# Fitting an antibody to a charged helix end on Gll1643

A site that mixes charged and nonpolar side chains poses a chemical problem: a binder must cover the greasy surfaces while giving each buried charge a partner to replace water. The bacterial protein Gll1643 presented an antibody Fv with such a site, where a helix runs into a loop.

Target sequence: MKKKKSSILEAVHKTARGLYEAEAIDQLTMRKFDVLCLPPVPELAPEQIKSIRETARMSQAVFAATLNTSTSTIQKWEVGQKKPSGPALKLLHLVKDRGVEILA

Starting antibody: VH: QVQLQQWGAGLLKPSETLSLTCAVYGGSLKGLYWSWIRQPPGKGLEWIGEIYDIVNTRYNPSLKSRVTMSVDTSKNQFSLKVSSVTAADTAVYFCARAESVESGMDVWGKGTTVTVSS VL: QSVLTQPPSASGTPGQRVSISCSGSSSNIGISSVWWYQQLPGTAPKLLIFADDKRPSGVPDRFSGSKSGTSASLAISGLRSEDEADYYCAAFDLSLQAVVFGTGTKVTVL

All structures and outcomes here were computed, by scoring predicted interfaces, and none was measured. Residues are numbered sequentially along each chain.

Initially, heavy Tyr33 and Val101 lay against target Glu54 and Arg57, and heavy Glu50 formed a salt bridge with that arginine. Light Phe92 also met the arginine, while light Ile31 covered target Val62.

## Around target Glu54 and Arg57

Heavy V101P with light V99I scored above the starting design and became the baseline. In CDR-H3, proline kept valine's packing against target Glu54, Arg57 and Met58 but lost its backbone hydrogen bond to Glu54. Its ring may have compensated by stiffening the loop, although neither edit was tested alone. Light residue 99 only grazed target Arg57 before and after. Nearby, heavy Tyr52 took over heavy Tyr33's hydrogen bond to the target Glu54 side chain.

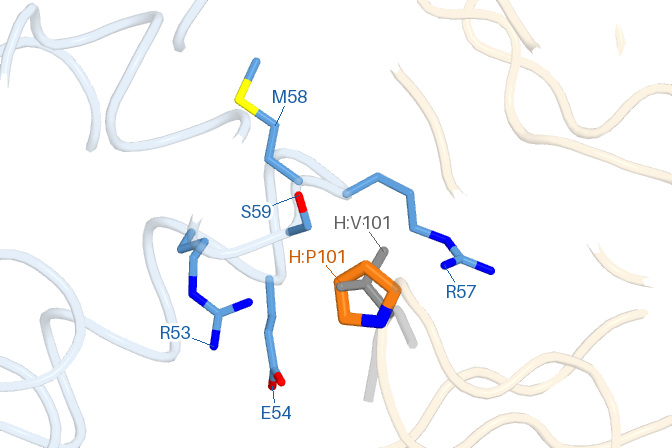
Heavy V101P is shown with the old side chain gray, the new one orange, and target residues, including Glu54, Arg57 and Met58, blue. Here and below, any dashes link polar atoms that lie close in one sampled model; a bond that most other predictions lack is treated as absent in the text.

Predicted affinity fell steeply with heavy Y33I and R58K, which were discarded. Heavy Tyr33, in CDR-H1, had hydrogen-bonded to the target backbone at Glu54, and heavy Arg58, in CDR-H2, had done so at target Thr55. The variant could not be placed reliably. Isoleucine's lack of a ring and hydroxyl is a plausible cause, but the lysine may have contributed.

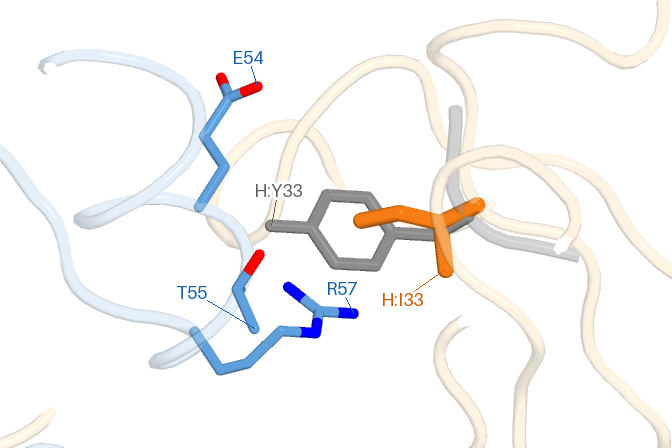
Heavy Y33I is overlaid on the baseline pose beside target Glu54, Thr55 and Arg57.

The CDR-H3 pair heavy A98G and E99T was superior by the score and was kept. Before and after, position 98 had no steady target contact and position 99 merely brushed target Glu54. The contacts did not explain the gain.

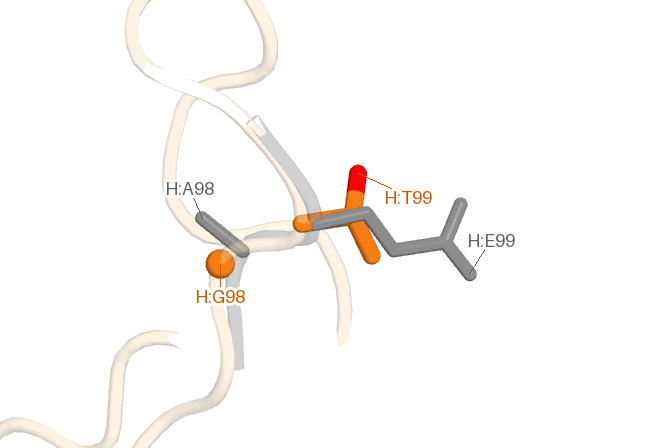
Heavy A98G and E99T are shown, with no target residue close enough to draw.

## The rim, from target Val62 to Glu47

Light S32N raised predicted affinity and joined the baseline. Serine at this CDR-L1 position had made no lasting contact, whereas asparagine just reached target Val62. This lone edit earned the credit, perhaps because a longer side chain better filled the rim, though so faint a contact is weak evidence.

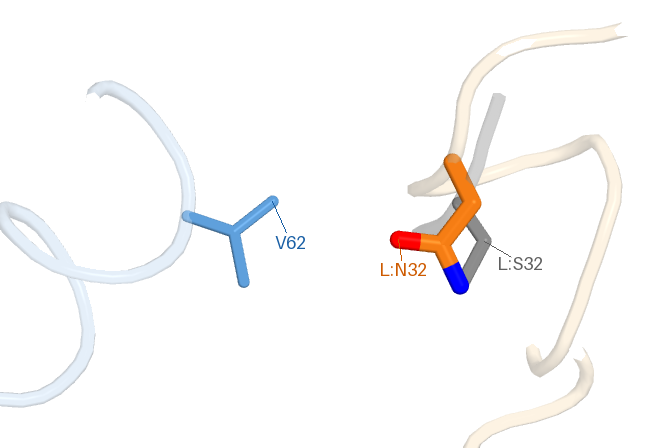
Light S32N is shown near target Val62.

Heavy N56L with E102T scored below the baseline and was dropped. Heavy residue 56, in CDR-H2, still rested on target Thr55, and heavy residue 102, in CDR-H3, on target Ser59. Those hydroxyl-bearing partners may prefer the more polar originals, but the unchanged contacts gave no clear reason.

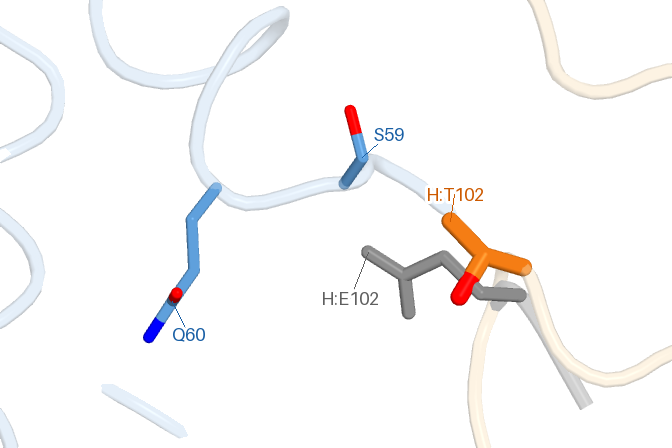
Heavy E102T appears beside target Ser59 and Gln60.

Heavy L32K with light I31L was predicted to be tolerated, scoring about level, and the baseline stood. Heavy residue 32, in CDR-H1, made no steady target contact in either form. Light Leu31, which branches farther from the backbone than isoleucine, touched target Val62 more lightly.

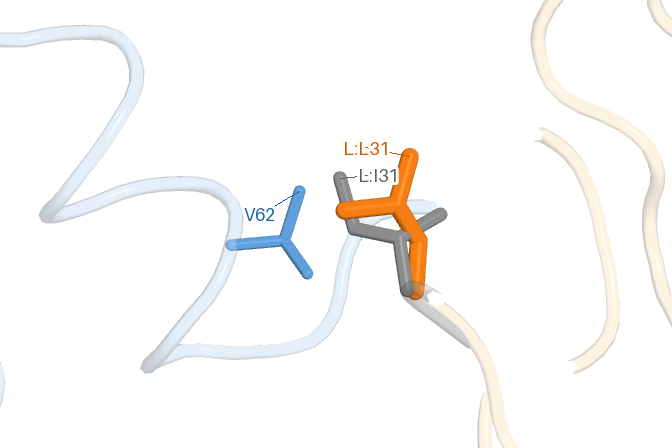
Light I31L is shown next to target Val62.

Heavy G31K left predicted affinity about the same and was not kept. Glycine in CDR-H1 had skimmed target Glu54, while lysine reached target Glu47 and formed a salt bridge. Exposed ion pairs often repay little more than the cost of shedding water and ordering a flexible side chain, which may have applied here.

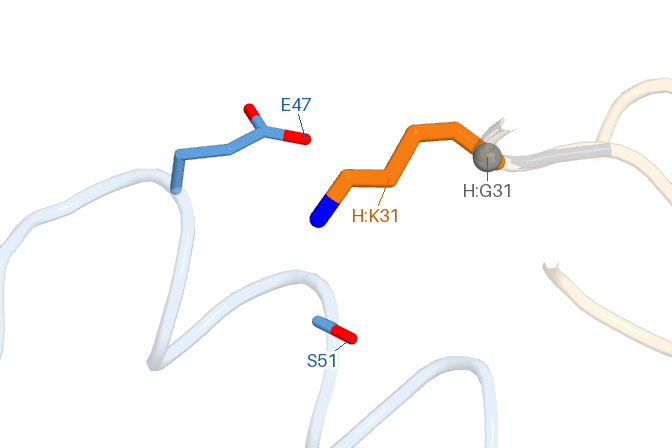
Heavy G31K is drawn with target Glu47 and Ser51.

## CDR-H2 and CDR-H3 at the helix end

The variant carrying heavy I54L and P101A was less likely to bind, by the model, and was set aside. Heavy residue 54, in CDR-H2, had no steady target contact either way. Heavy Ala101 gained backbone hydrogen bonds to target Glu54 and Arg57 but lost proline's packing against Glu54. The hydrogen bond to that glutamate's side chain also passed from heavy Tyr52 back to heavy Tyr33.

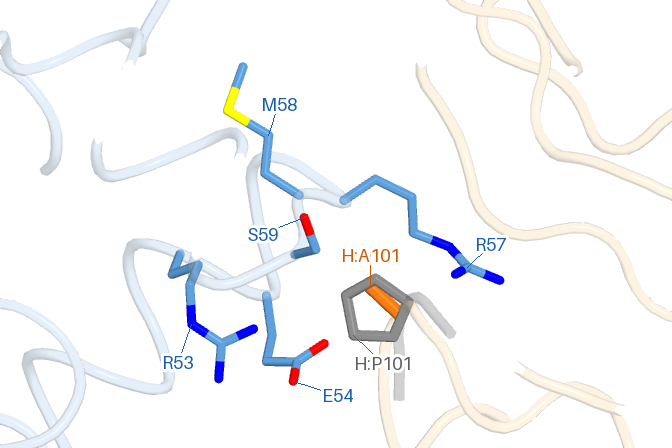
Heavy P101A is shown among target Arg53, Glu54, Arg57, Met58 and Ser59.

Pairing heavy P101A with heavy Y52F was inferior by the score, leaving the baseline unchanged. In CDR-H2, phenylalanine preserved the packing against target Glu54 and Thr55 but had no hydroxyl to bond with Glu54. Alanine made the same trade as before. Its presence in both losing variants suggested that proline's shape and rigidity outweighed extra backbone hydrogen bonds, though neither variant isolated it.

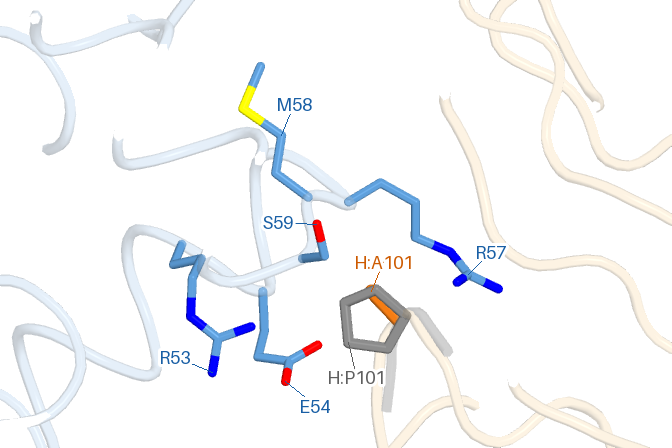
Heavy P101A appears with target residues including Glu54, Arg57 and Met58.

## The light chain and the neighbouring helices

Light I31L, F92S and Q97N together were predicted to be advantageous, and all were carried forward. Light Leu31 maintained the packing against target Val62. In CDR-L3, light Ser92 gave up phenylalanine's contact with target Arg57 and only grazed target Ala56. Light Asn97 settled against target Val100 and Glu101 and hydrogen-bonded to the latter, where glutamine had made no steady contact.

The heavy chain's contacts shifted too: heavy Asn56 gained a hydrogen bond to target Ser51, heavy Arg58 moved its packing from target Arg57 to Thr55 and Ala56, and heavy Glu102 lost its packing against target Ser59. The new polar contacts may explain the gain, but no single edit could be credited.

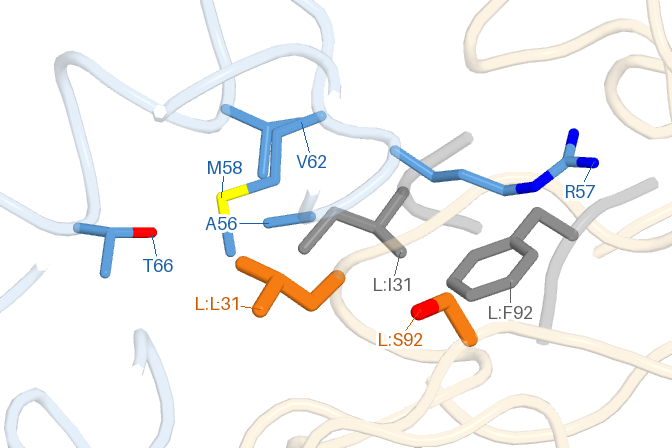
Light I31L and F92S are shown with target Ala56, Arg57, Met58, Val62 and Thr66.

## Along CDR-H1

On this new baseline, heavy G31K scored about level and was left out. Lysine again formed a salt bridge with target Glu47, where glycine had no steady contact, while heavy Asn56 lost its hydrogen bond to target Ser51. In neither background did the ion pair bring a net benefit.

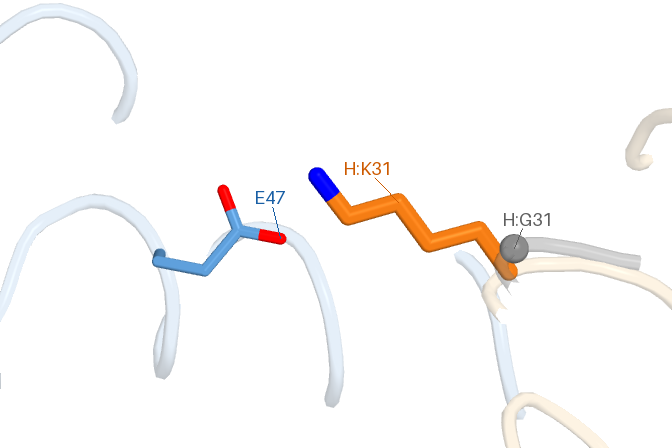
Heavy G31K is shown beside target Glu47.

Heavy L32K alone made no appreciable difference to predicted affinity and was not adopted. Neither leucine nor lysine engaged the target steadily, which probably explains why the position accepted such different chemistry.

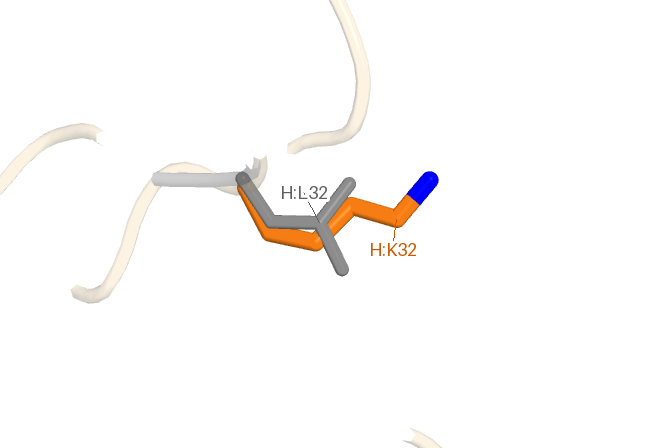
Heavy L32K is shown, with no target residue within drawing distance.

Heavy Y33M with light N32G scored far below the baseline and was rejected. No trustworthy binding arrangement emerged. Methionine could not reproduce tyrosine's hydrogen bond to the target Glu54 backbone, and glycine removed a side chain that had brushed target Arg57, Met58 and Val62. Both variants lacking heavy Tyr33 fared very poorly, pointing to an anchoring role, although each carried another edit.

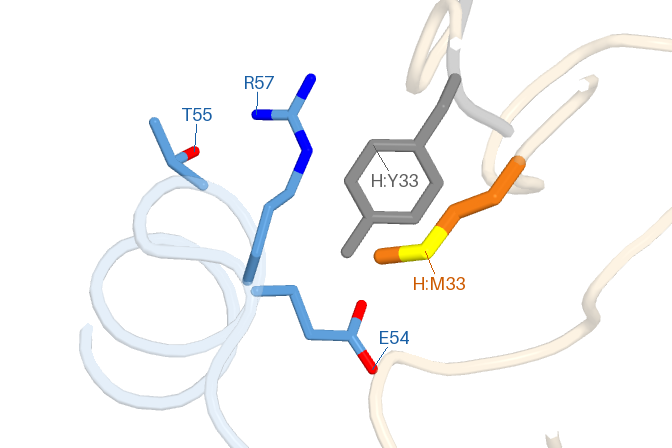
Heavy Y33M is drawn with target Glu54, Thr55 and Arg57.

## The target loop and its flanks

Heavy P101G with light N32H was predicted to be severely damaging, and the baseline stood. The model found no dependable pose. Glycine removed the ring that had fitted against target Glu54, Arg57 and Met58, and probably loosened CDR-H3. The bulkier histidine may also have crowded the rim that light Asn32 had only skimmed.

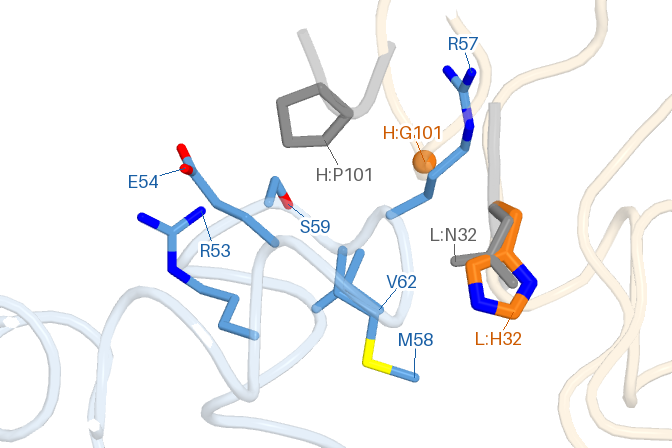
Heavy P101G and light N32H are overlaid on the baseline pose near target Glu54, Arg57, Met58 and Val62.

With heavy Y52K and light L94Y, the antibody was far less likely to bind, by the model, and neither edit was kept. Heavy Tyr52 had offered target Glu54 a ring and a hydrogen bond, and light Leu94, in CDR-L3, had nestled against target Thr66, Val100 and Ala104. The variant's placement was uncertain, so lost aromatic packing and an oversized tyrosine remained only possible causes.

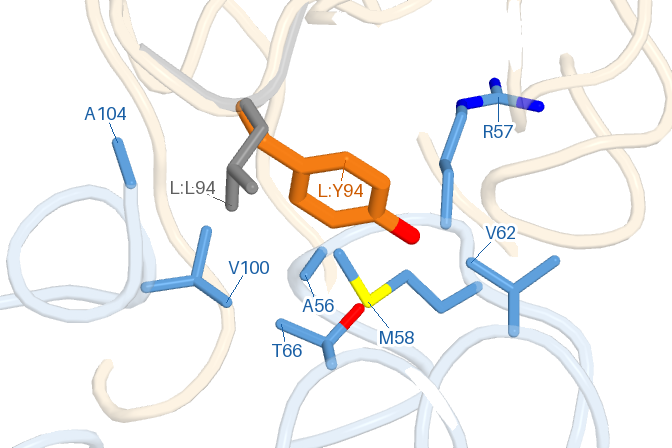
Light L94Y is overlaid on the baseline pose among target residues including Thr66, Val100 and Ala104.

## The whole interface

The best design combined heavy A98G, E99T and V101P with light I31L, S32N, F92S, Q97N and V99I. It scored far above the start, and its interface was predicted with confidence.

Final antibody: VH: QVQLQQWGAGLLKPSETLSLTCAVYGGSLKGLYWSWIRQPPGKGLEWIGEIYDIVNTRYNPSLKSRVTMSVDTSKNQFSLKVSSVTAADTAVYFCARGTSPESGMDVWGKGTTVTVSS VL: QSVLTQPPSASGTPGQRVSISCSGSSSNIGLNSVWWYQQLPGTAPKLLIFADDKRPSGVPDRFSGSKSGTSASLAISGLRSEDEADYYCAASDLSLNAIVFGTGTKVTVL

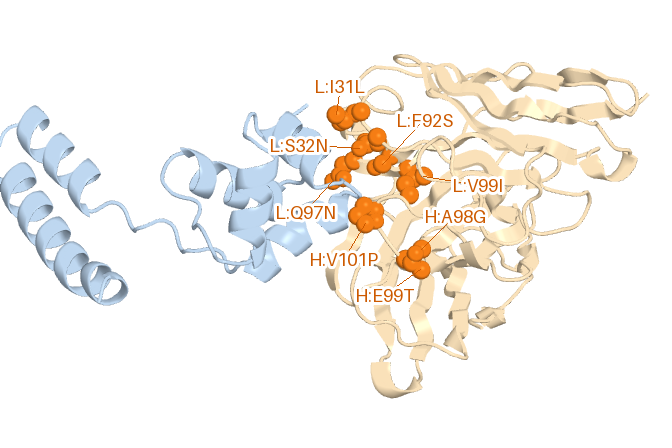
The final complex is shown with the target pale blue, the binder pale orange, and side chains that differ from the start as orange spheres.

The predictions favored an interface centred on target Glu54 and Arg57, with tyrosines at heavy 33 and 52 for packing and hydrogen bonding, and a rigid proline at heavy 101. Heavy Glu50 and light Trp35, both unedited, gave the arginine a countercharge and an aromatic surface. Around that centre, the favored design placed leucines at light 31 and 94 against largely nonpolar patches, and asparagines at heavy 56, light 32 and light 97 along the rim.

The edits to avoid, judging from variants with paired changes, were those that replaced either tyrosine or gave up the proline. An added peripheral salt bridge brought no predicted gain, and extra backbone hydrogen bonds did not rescue variants that had lost central packing.